Biochemist: A tryptophan sits in the binding site of this target, a YafO family toxin from a Pseudomonas type II toxin-antitoxin system.

The target sequence is: MVRIDVHPVFVDQFSSEDQDEVDLRESLIASFTRWIERGTHPDFGKDVTYRDPEGSVVPESGLRHVHITPALGADEEQCRKWEKYRTSNTHLVYVRADTGPHLLLYYFEHDAHRQARADQYRWLKALGRAADQWLKENKLYPCLREEVA

The starting minibinder is: MPTIAELLERMRERYEEIAARFSPEERRRLYEAAVQALEDAEDRGAPAIEQARKLIGPSPYLP

Folding the sequences together gives this model.
Amino acid sequence: MVRIDVHPVFVDQFSSEDQDEVDLRESLIASFTRWIERGTHPDFGKDVTYRDPEGSVVPESGLRHVHITPALGADEEQCRKWEKYRTSNTHLVYVRADTGPHLLLYYFEHDAHRQARADQYRWLKALGRAADQWLKENKLYPCLREEVA
Amino acid sequence: MPTIAELLERMRERYEEIAARFSPEERRRLYEAAVQALEDAEDRGAPAIEQARKLIGPSPYLP
Repeated sequence: MVRIDVHPVFVDQFSSEDQDEVDLRESLIASFTRWIERGTHPDFGKDVTYRDPEGSVVPESGLRHVHITPALGADEEQCRKWEKYRTSNTHLVYVRADTGPHLLLYYFEHDAHRQARADQYRWLKALGRAADQWLKENKLYPCLREEVA
Repeated sequence: MPTIAELLERMRERYEEIAARFSPEERRRLYEAAVQALEDAEDRGAPAIEQARKLIGPSPYLP
């Protein structure tokens, strides 16, 4: 059985009063769970660690992201990148612990590369601290390997 | 049940309206509140976290 924790900040990103937002939140959680269990999911793509800033809580907490399918009506450039590389500007941020638990932490719905790097990585550093707190509270250590399962 | 791609398309049209409601100063305050909420895990930042997901276009910290 795979342990997946969902951080309260992830839940807070979605309105509980808008059905499309509720459906998206639930679909992301369910699809993330399936992706972890099976190793693949058709709506999930390239999976990478965050490496910058070097020596910061960002890489040290084991913060990672997986690329998510673009919107159905995305422009041709976005569709080609998805077909060829499984990359997009829609990212799901998570942490993998070395003993198997995962934390689903945050969702960048658009412009994810620019948002993550903005203001000298300020937002990403905040996510790294949240990840580190989760690891410490649960007595877990991050999986720092780039290797795919 | 709609796919993730279909849900994203349904929401995309509304995000331009949401982003247009915020001045640069309001985006900065929203960003600061959202960062604080991430660090403190308190309810005070929850509306900022919801709004920050929906902002299309540059934040005051993005060129």

How do they fit together?

Structural biologist: That tryptophan, Trp123, lies against the binder's second helix, near the target's Arg122 and Arg129. The first helix covers the target's Leu24 and nearby acidic residues, and the third helix and tail also reach the target. All structures here are computed rather than measured, as is each verdict on whether a mutation helps, harms or leaves binding alone.

Biochemist: What happens with valine in place of Glu42, in the binder's second helix?

Structural biologist: That mutant is expected to be a stronger binder and becomes the running best. The glutamate has no stable partner, whereas valine rests against the target's Arg129 and Ala130. A small nonpolar group probably suits the alanine and the arginine's hydrocarbon stem, even though binder Glu39 loses its salt bridge to Arg129.

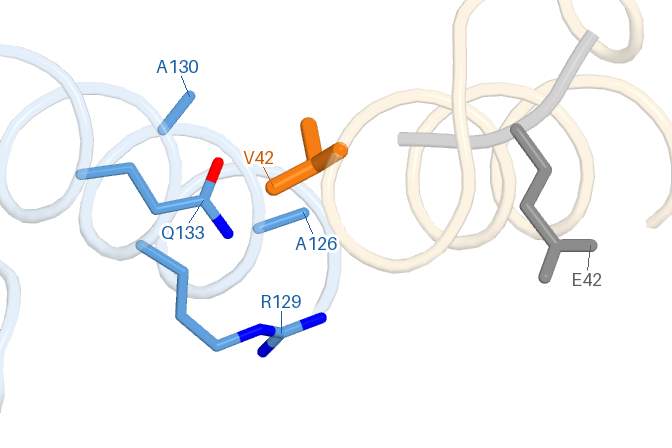
Valine (orange) in place of Glu42 (gray, overlaid from the old binder), with target Ala126, Arg129, Ala130 and Gln133 in blue. Here and below, any dashes link polar atoms that lie close in one sampled model; only those that persist from model to model count as bonds in the text.

Biochemist: With Val42 carried forward, what about leucine in place of Glu9, in the first helix?

Structural biologist: The mutation is computed to be neutral and is not kept. A hydrogen bond to the backbone of target Gly73 gives way to contact with neighboring Leu72, apparently an even trade.

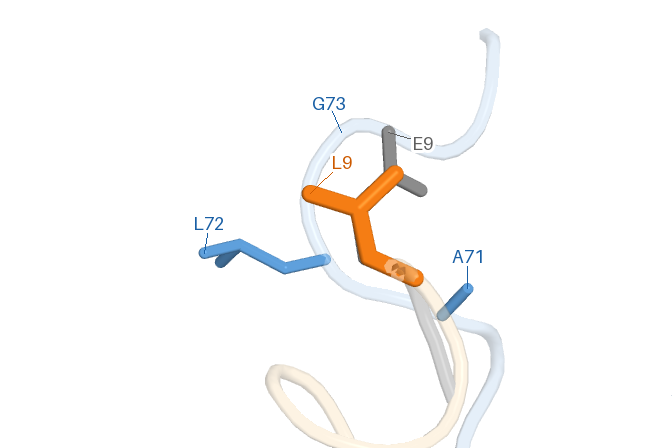
Leucine in place of Glu9, with target Ala71, Leu72 and Gly73.

Biochemist: And glycine in place of Arg53, in the third helix?

Structural biologist: Predicted binding hardly moves, so arginine stays. Although well connected in the starting model, it only grazes target Asp12 and Gln13 in the running best, so there may be little to lose. Glycine still brushes Asp12.

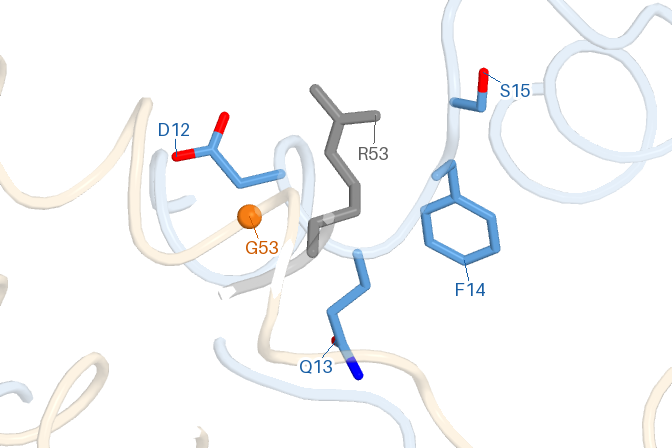
Glycine in place of Arg53, with target Asp12, Gln13, Phe14 and Ser15.

Biochemist: Asparagine in place of Glu6 in the first helix, plus phenylalanine in place of Pro58 in the tail?

Structural biologist: The pair is computed to be unfavorable and is dropped. Position 6 skims target Leu72 either way, and phenylalanine gives up proline's faint contact with target Gln13. Binder Glu9 also loses its hydrogen bond, but neither mutation can be blamed alone.

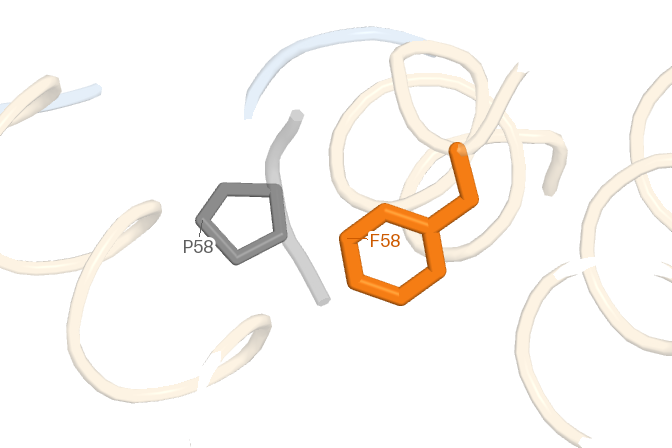
Phenylalanine in place of Pro58, old binder overlaid, with no target residue near enough to draw.

Biochemist: How about phenylalanine in place of Leu38 and valine in place of Ile49, in the second and third helices?

Structural biologist: Binding is expected to be much the same, and neither is retained. The ring covers the same hydrophobic patch as leucine: target Val9, Trp123, Ala126 and Leu127. Shortening residue 49 removes a marginal contact with target Asp12.

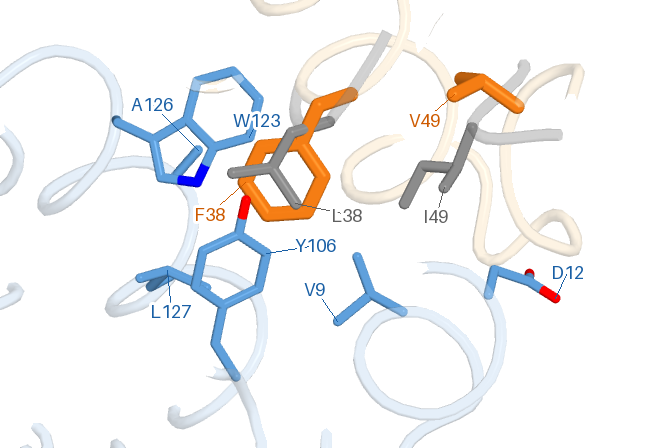
Phenylalanine in place of Leu38 and valine in place of Ile49, with target Val9, Asp12, Trp123 and Leu127.

Biochemist: In those same helices, asparagine in place of Ala41 with lysine in place of Arg53?

Structural biologist: This is expected to be a weaker binder, so the running best stands. Asparagine loses alanine's light touch on target Val9, while lysine gains a hydrogen bond to the backbone of target Gln13. Binder Asp43 loses its salt bridge to target Arg129, which may contribute.

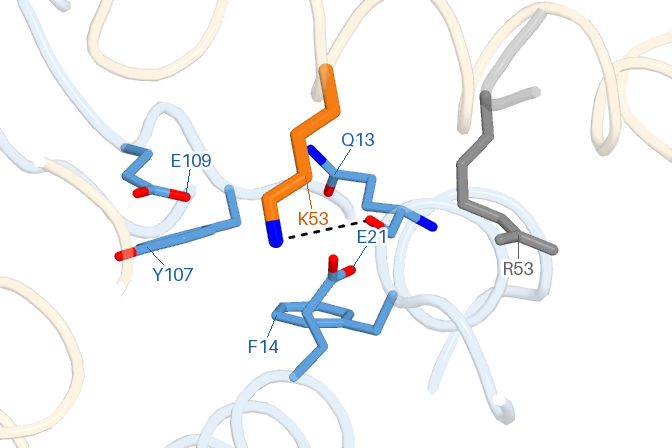
Lysine in place of Arg53, old binder overlaid, with target Gln13, Phe14, Glu21 and Glu109.

Biochemist: What does glutamine in place of Leu8 do in the first helix?

Structural biologist: It is computed to make little difference, and leucine remains. Leucine nestles among target Leu24, Thr69, Ala71, Thr90 and Tyr107. Glutamine keeps the Ala71 contact and hydrogen-bonds to the Thr69 backbone, perhaps offsetting the lost packing.

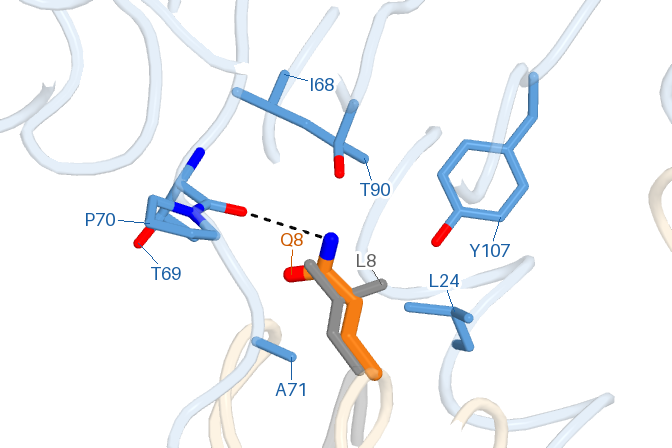
Glutamine in place of Leu8, with target Leu24, Thr69, Ala71 and Tyr107.

Biochemist: Further along that helix, lysine in place of Arg14?

Structural biologist: An equally good binder is expected, so nothing changes. Both side chains form salt bridges with target Asp18 and Asp20, suggesting that either positive group serves.

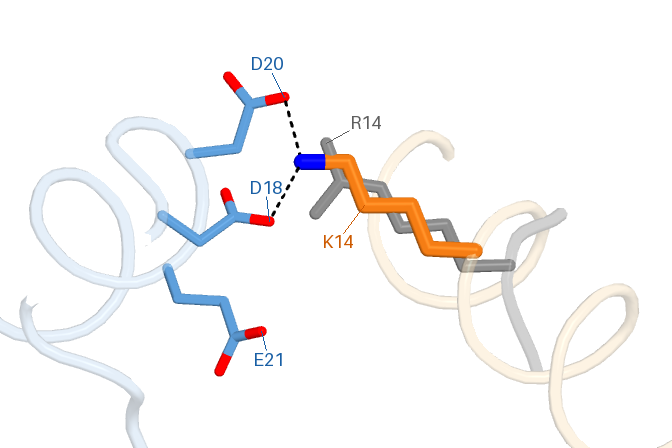
Lysine in place of Arg14, with target Asp18, Asp20 and Glu21.

Biochemist: And lysine in place of Leu38, with leucine in place of Tyr61 in the tail?

Structural biologist: Together they are computed to be neutral, and neither is adopted. Lysine gives up much of the hydrophobic patch but still lies against target Trp123 and hydrogen-bonds to target Tyr106, possibly in compensation. Position 61 has no lasting contact before or after.

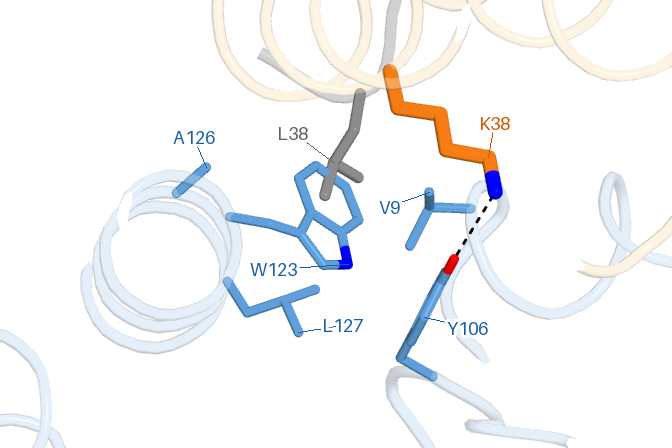
Lysine in place of Leu38, with target Val9, Tyr106 and Trp123.

Biochemist: What about tyrosine in place of Ile4, in the first helix, and tyrosine in place of Arg53?

Structural biologist: The mutant is expected to be a far weaker binder and is discarded. Ile4 fits against target Ser27, Leu28 and Thr69, while Arg53 is peripheral. A ring might crowd the isoleucine's site, but the mutant cannot be placed reliably on the target, so the cause is uncertain.

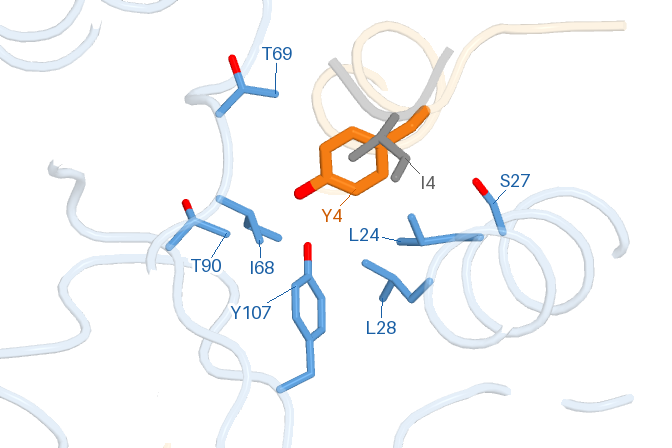
Tyrosine in place of Ile4, with target Leu24, Ser27, Leu28 and Thr69.

Biochemist: Threonine in place of Pro58?

Structural biologist: No real change in binding is predicted, and proline stays. Only a glancing contact with target Gln13 disappears, and it seems to matter little.

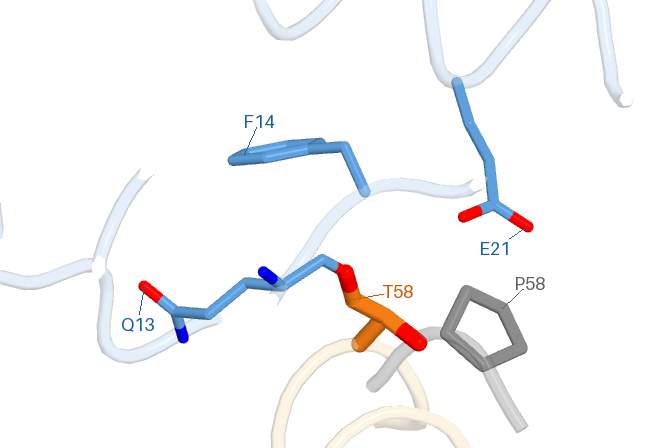
Threonine in place of Pro58, with target Gln13, Phe14 and Glu21.

Biochemist: How does lysine in place of Glu9 fare alongside arginine in place of Ser59, in the tail?

Structural biologist: The combination is computed to be favorable, and both join the running best. Where serine has no settled partner, arginine forms salt bridges with target Glu21 and Glu109. Lysine trades the bond to target Gly73 for contact with Leu72, and binder Tyr31 gains hydrogen bonds to target Asp119 and Trp123. Leucine at position 9 makes the same trade without benefit, which hints at the salt bridges, but no mutant isolates them.

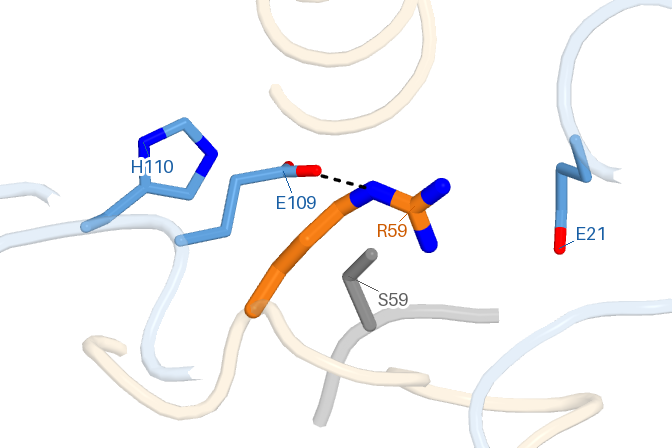
Arginine in place of Ser59, with target Glu21, Glu109 and His110.

Biochemist: Next, lysine in place of Ala5 and leucine in place of Asp43, in the binder's first and second helices?

Structural biologist: A much weaker binder is expected, so both are rejected. Lysine preserves alanine's backbone hydrogen bond with target Leu72 and also reaches Thr69, which binder Ile4 no longer touches. Leucine cannot make aspartate's salt bridge to target Arg129, and binder Tyr31 loses its hydrogen bonds. Either mutation could be responsible.

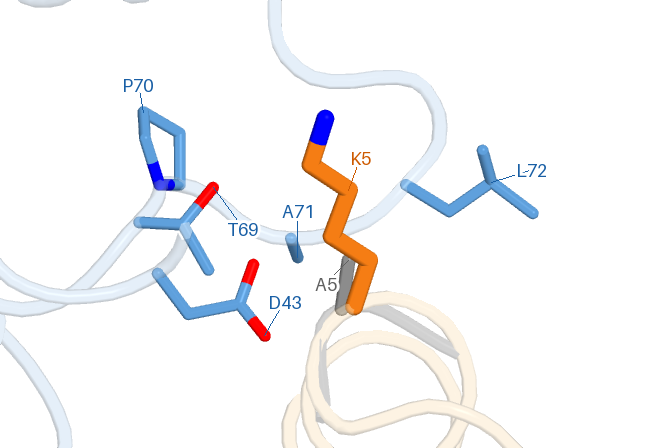
Lysine in place of Ala5, with target Thr69, Pro70, Ala71 and Leu72.

Biochemist: And tyrosine in place of Glu39, in the second helix?

Structural biologist: That is computed to be strongly unfavorable, and glutamate stays. In the running best it forms a salt bridge with target Arg122, whereas tyrosine leans on target Ala126. Losing the charge pair is a likely cost, and binder Tyr31 also loses its hydrogen bond to target Trp123.

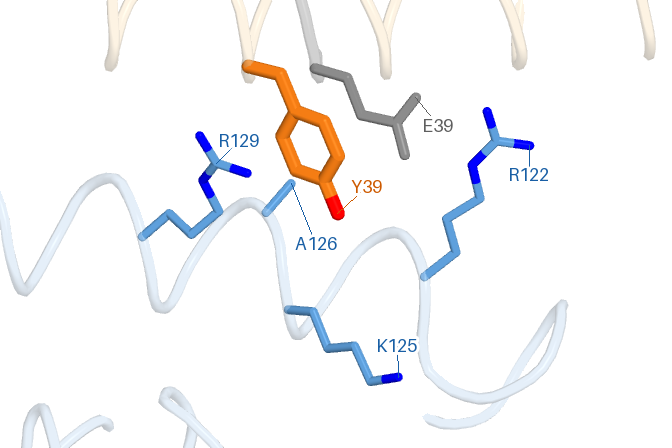
Tyrosine in place of Glu39, with target Arg122, Lys125, Ala126 and Arg129.

Biochemist: What of valine in place of Glu39, with asparagine in place of Gln36 a turn away?

Structural biologist: This mutant is expected to bind more weakly and is set aside. Asparagine keeps glutamine's hydrogen bond to target Arg122, but valine only skirts that arginine. The missing salt bridge is again a plausible cause, though the mutations come together.

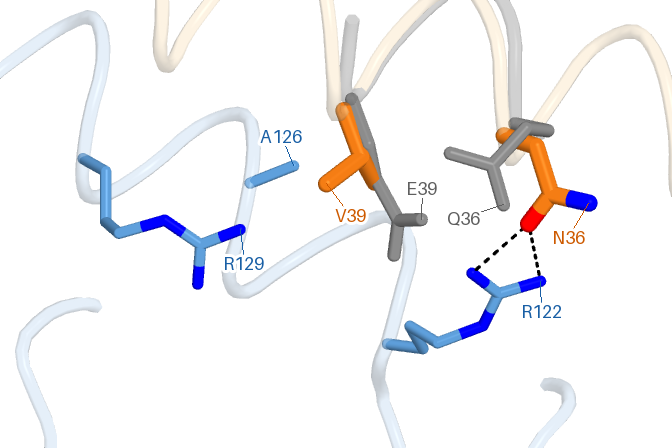
Valine in place of Glu39 and asparagine in place of Gln36, with target Arg122, Ala126 and Arg129.

Biochemist: Methionine in place of Leu7, in the first helix?

Structural biologist: The computed effect is neutral, leaving the running best as it is. Both touch target Asp23 and Leu24, and methionine exchanges target Asp20 for Ser27, apparently covering the surface about as well.

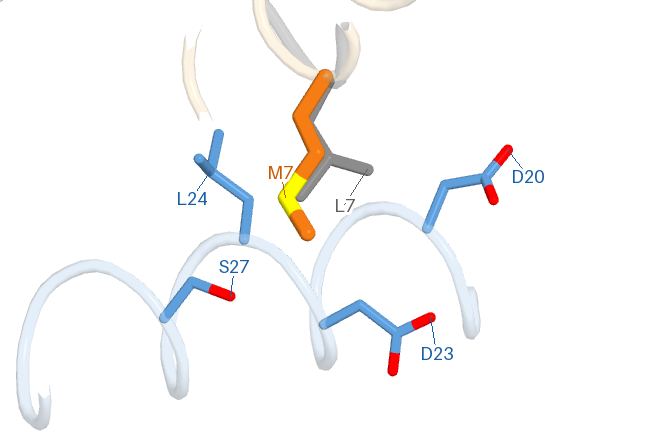
Methionine in place of Leu7, with target Asp20, Asp23, Leu24 and Ser27.

Biochemist: What happens with phenylalanine in place of Val42?

Structural biologist: It is computed to be highly unfavorable, so valine is kept. The ring reaches target His7, Val9, Ala126 and Leu127 while retaining Ala130, but valine's contact with target Arg129 and its backbone hydrogen bond to Gln133 vanish. Binder Tyr31 also parts from target Trp123, so the extra bulk may unseat the helix.

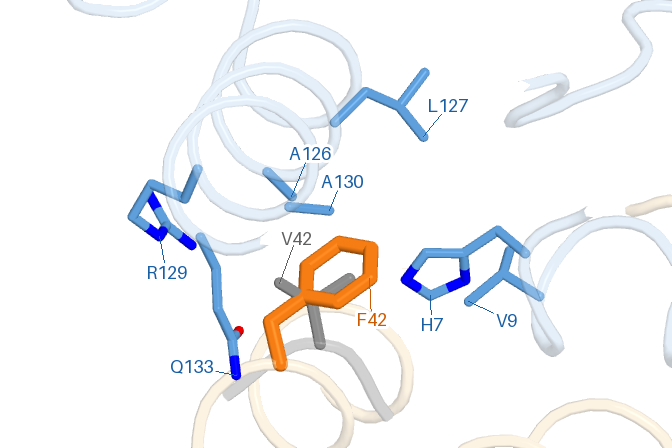
Phenylalanine in place of Val42, with target His7, Val9, Arg129, Ala130 and Gln133.

Biochemist: And leucine in place of Val35, in the second helix, with phenylalanine in place of Tyr61?

Structural biologist: A stronger binder is expected, and both are carried forward. Leucine keeps valine's contacts with target Arg122 and Trp123 and extends to Asp119. Phenylalanine loses tyrosine's contact with target His110, while binder Leu62 gains target Asp111. Fuller packing around the tryptophan may help, but the contributions cannot be separated.

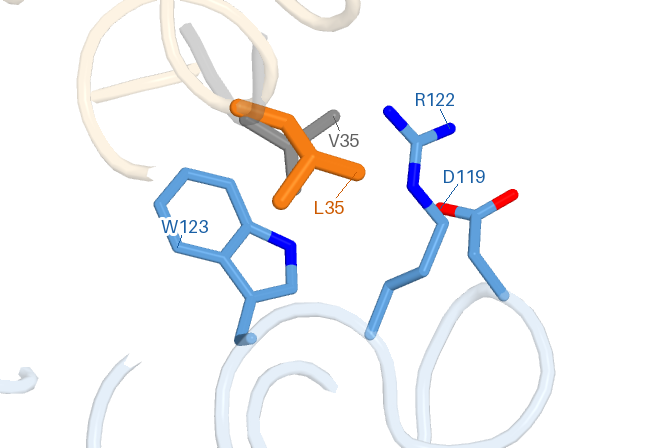
Leucine in place of Val35, with target Asp119, Arg122 and Trp123.

Biochemist: Which design comes out best overall?

Structural biologist: The one carrying Lys9, Leu35, Val42, Arg59 and Phe61. It is expected to be a far stronger binder than the start, and its interface is predicted with confidence.

Its sequence is: MPTIAELLKRMRERYEEIAARFSPEERRRLYEAALQALEDAVDRGAPAIEQARKLIGPRPFLP

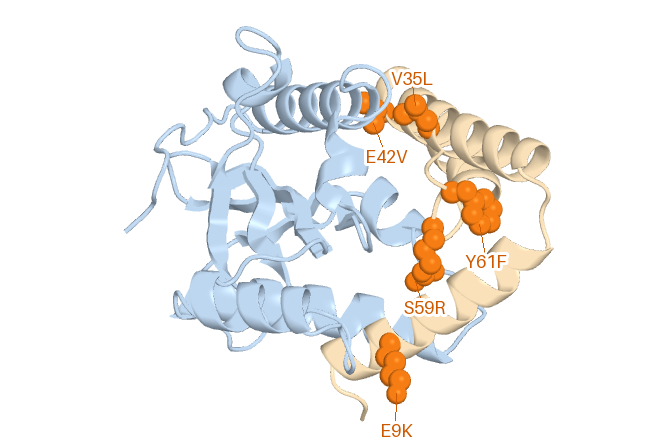
The final complex, with the target pale blue, the binder pale orange and side chains that differ from the start as orange spheres.

Biochemist: So what does this target want from a binder?

Structural biologist: The predictions favor a second helix that surrounds target Trp123 with Tyr31, Leu35 and Leu38, places a compact nonpolar residue at 42, and offers acids at 39 and 43 to target Arg122 and Arg129. On the first helix, they favor aliphatic residues at 4, 7 and 8 around target Leu24 and Thr69, with Ala5 bonded backbone to backbone with target Leu72. Positive charges at binder positions 10 and 14 meet the target's Asp18 and Asp20 patch, and one at 59 meets its Glu21 and Glu109.

Binder positions 7, 8, 14 and 38 tolerate replacements that preserve contacts or supply new ones. The predictions argue against an aromatic ring at 42 and against removing the acid at 39. Tyrosine at 4 or 53, lysine at 5 and leucine at 43 also warrant caution, although their large predicted losses come only from paired mutations.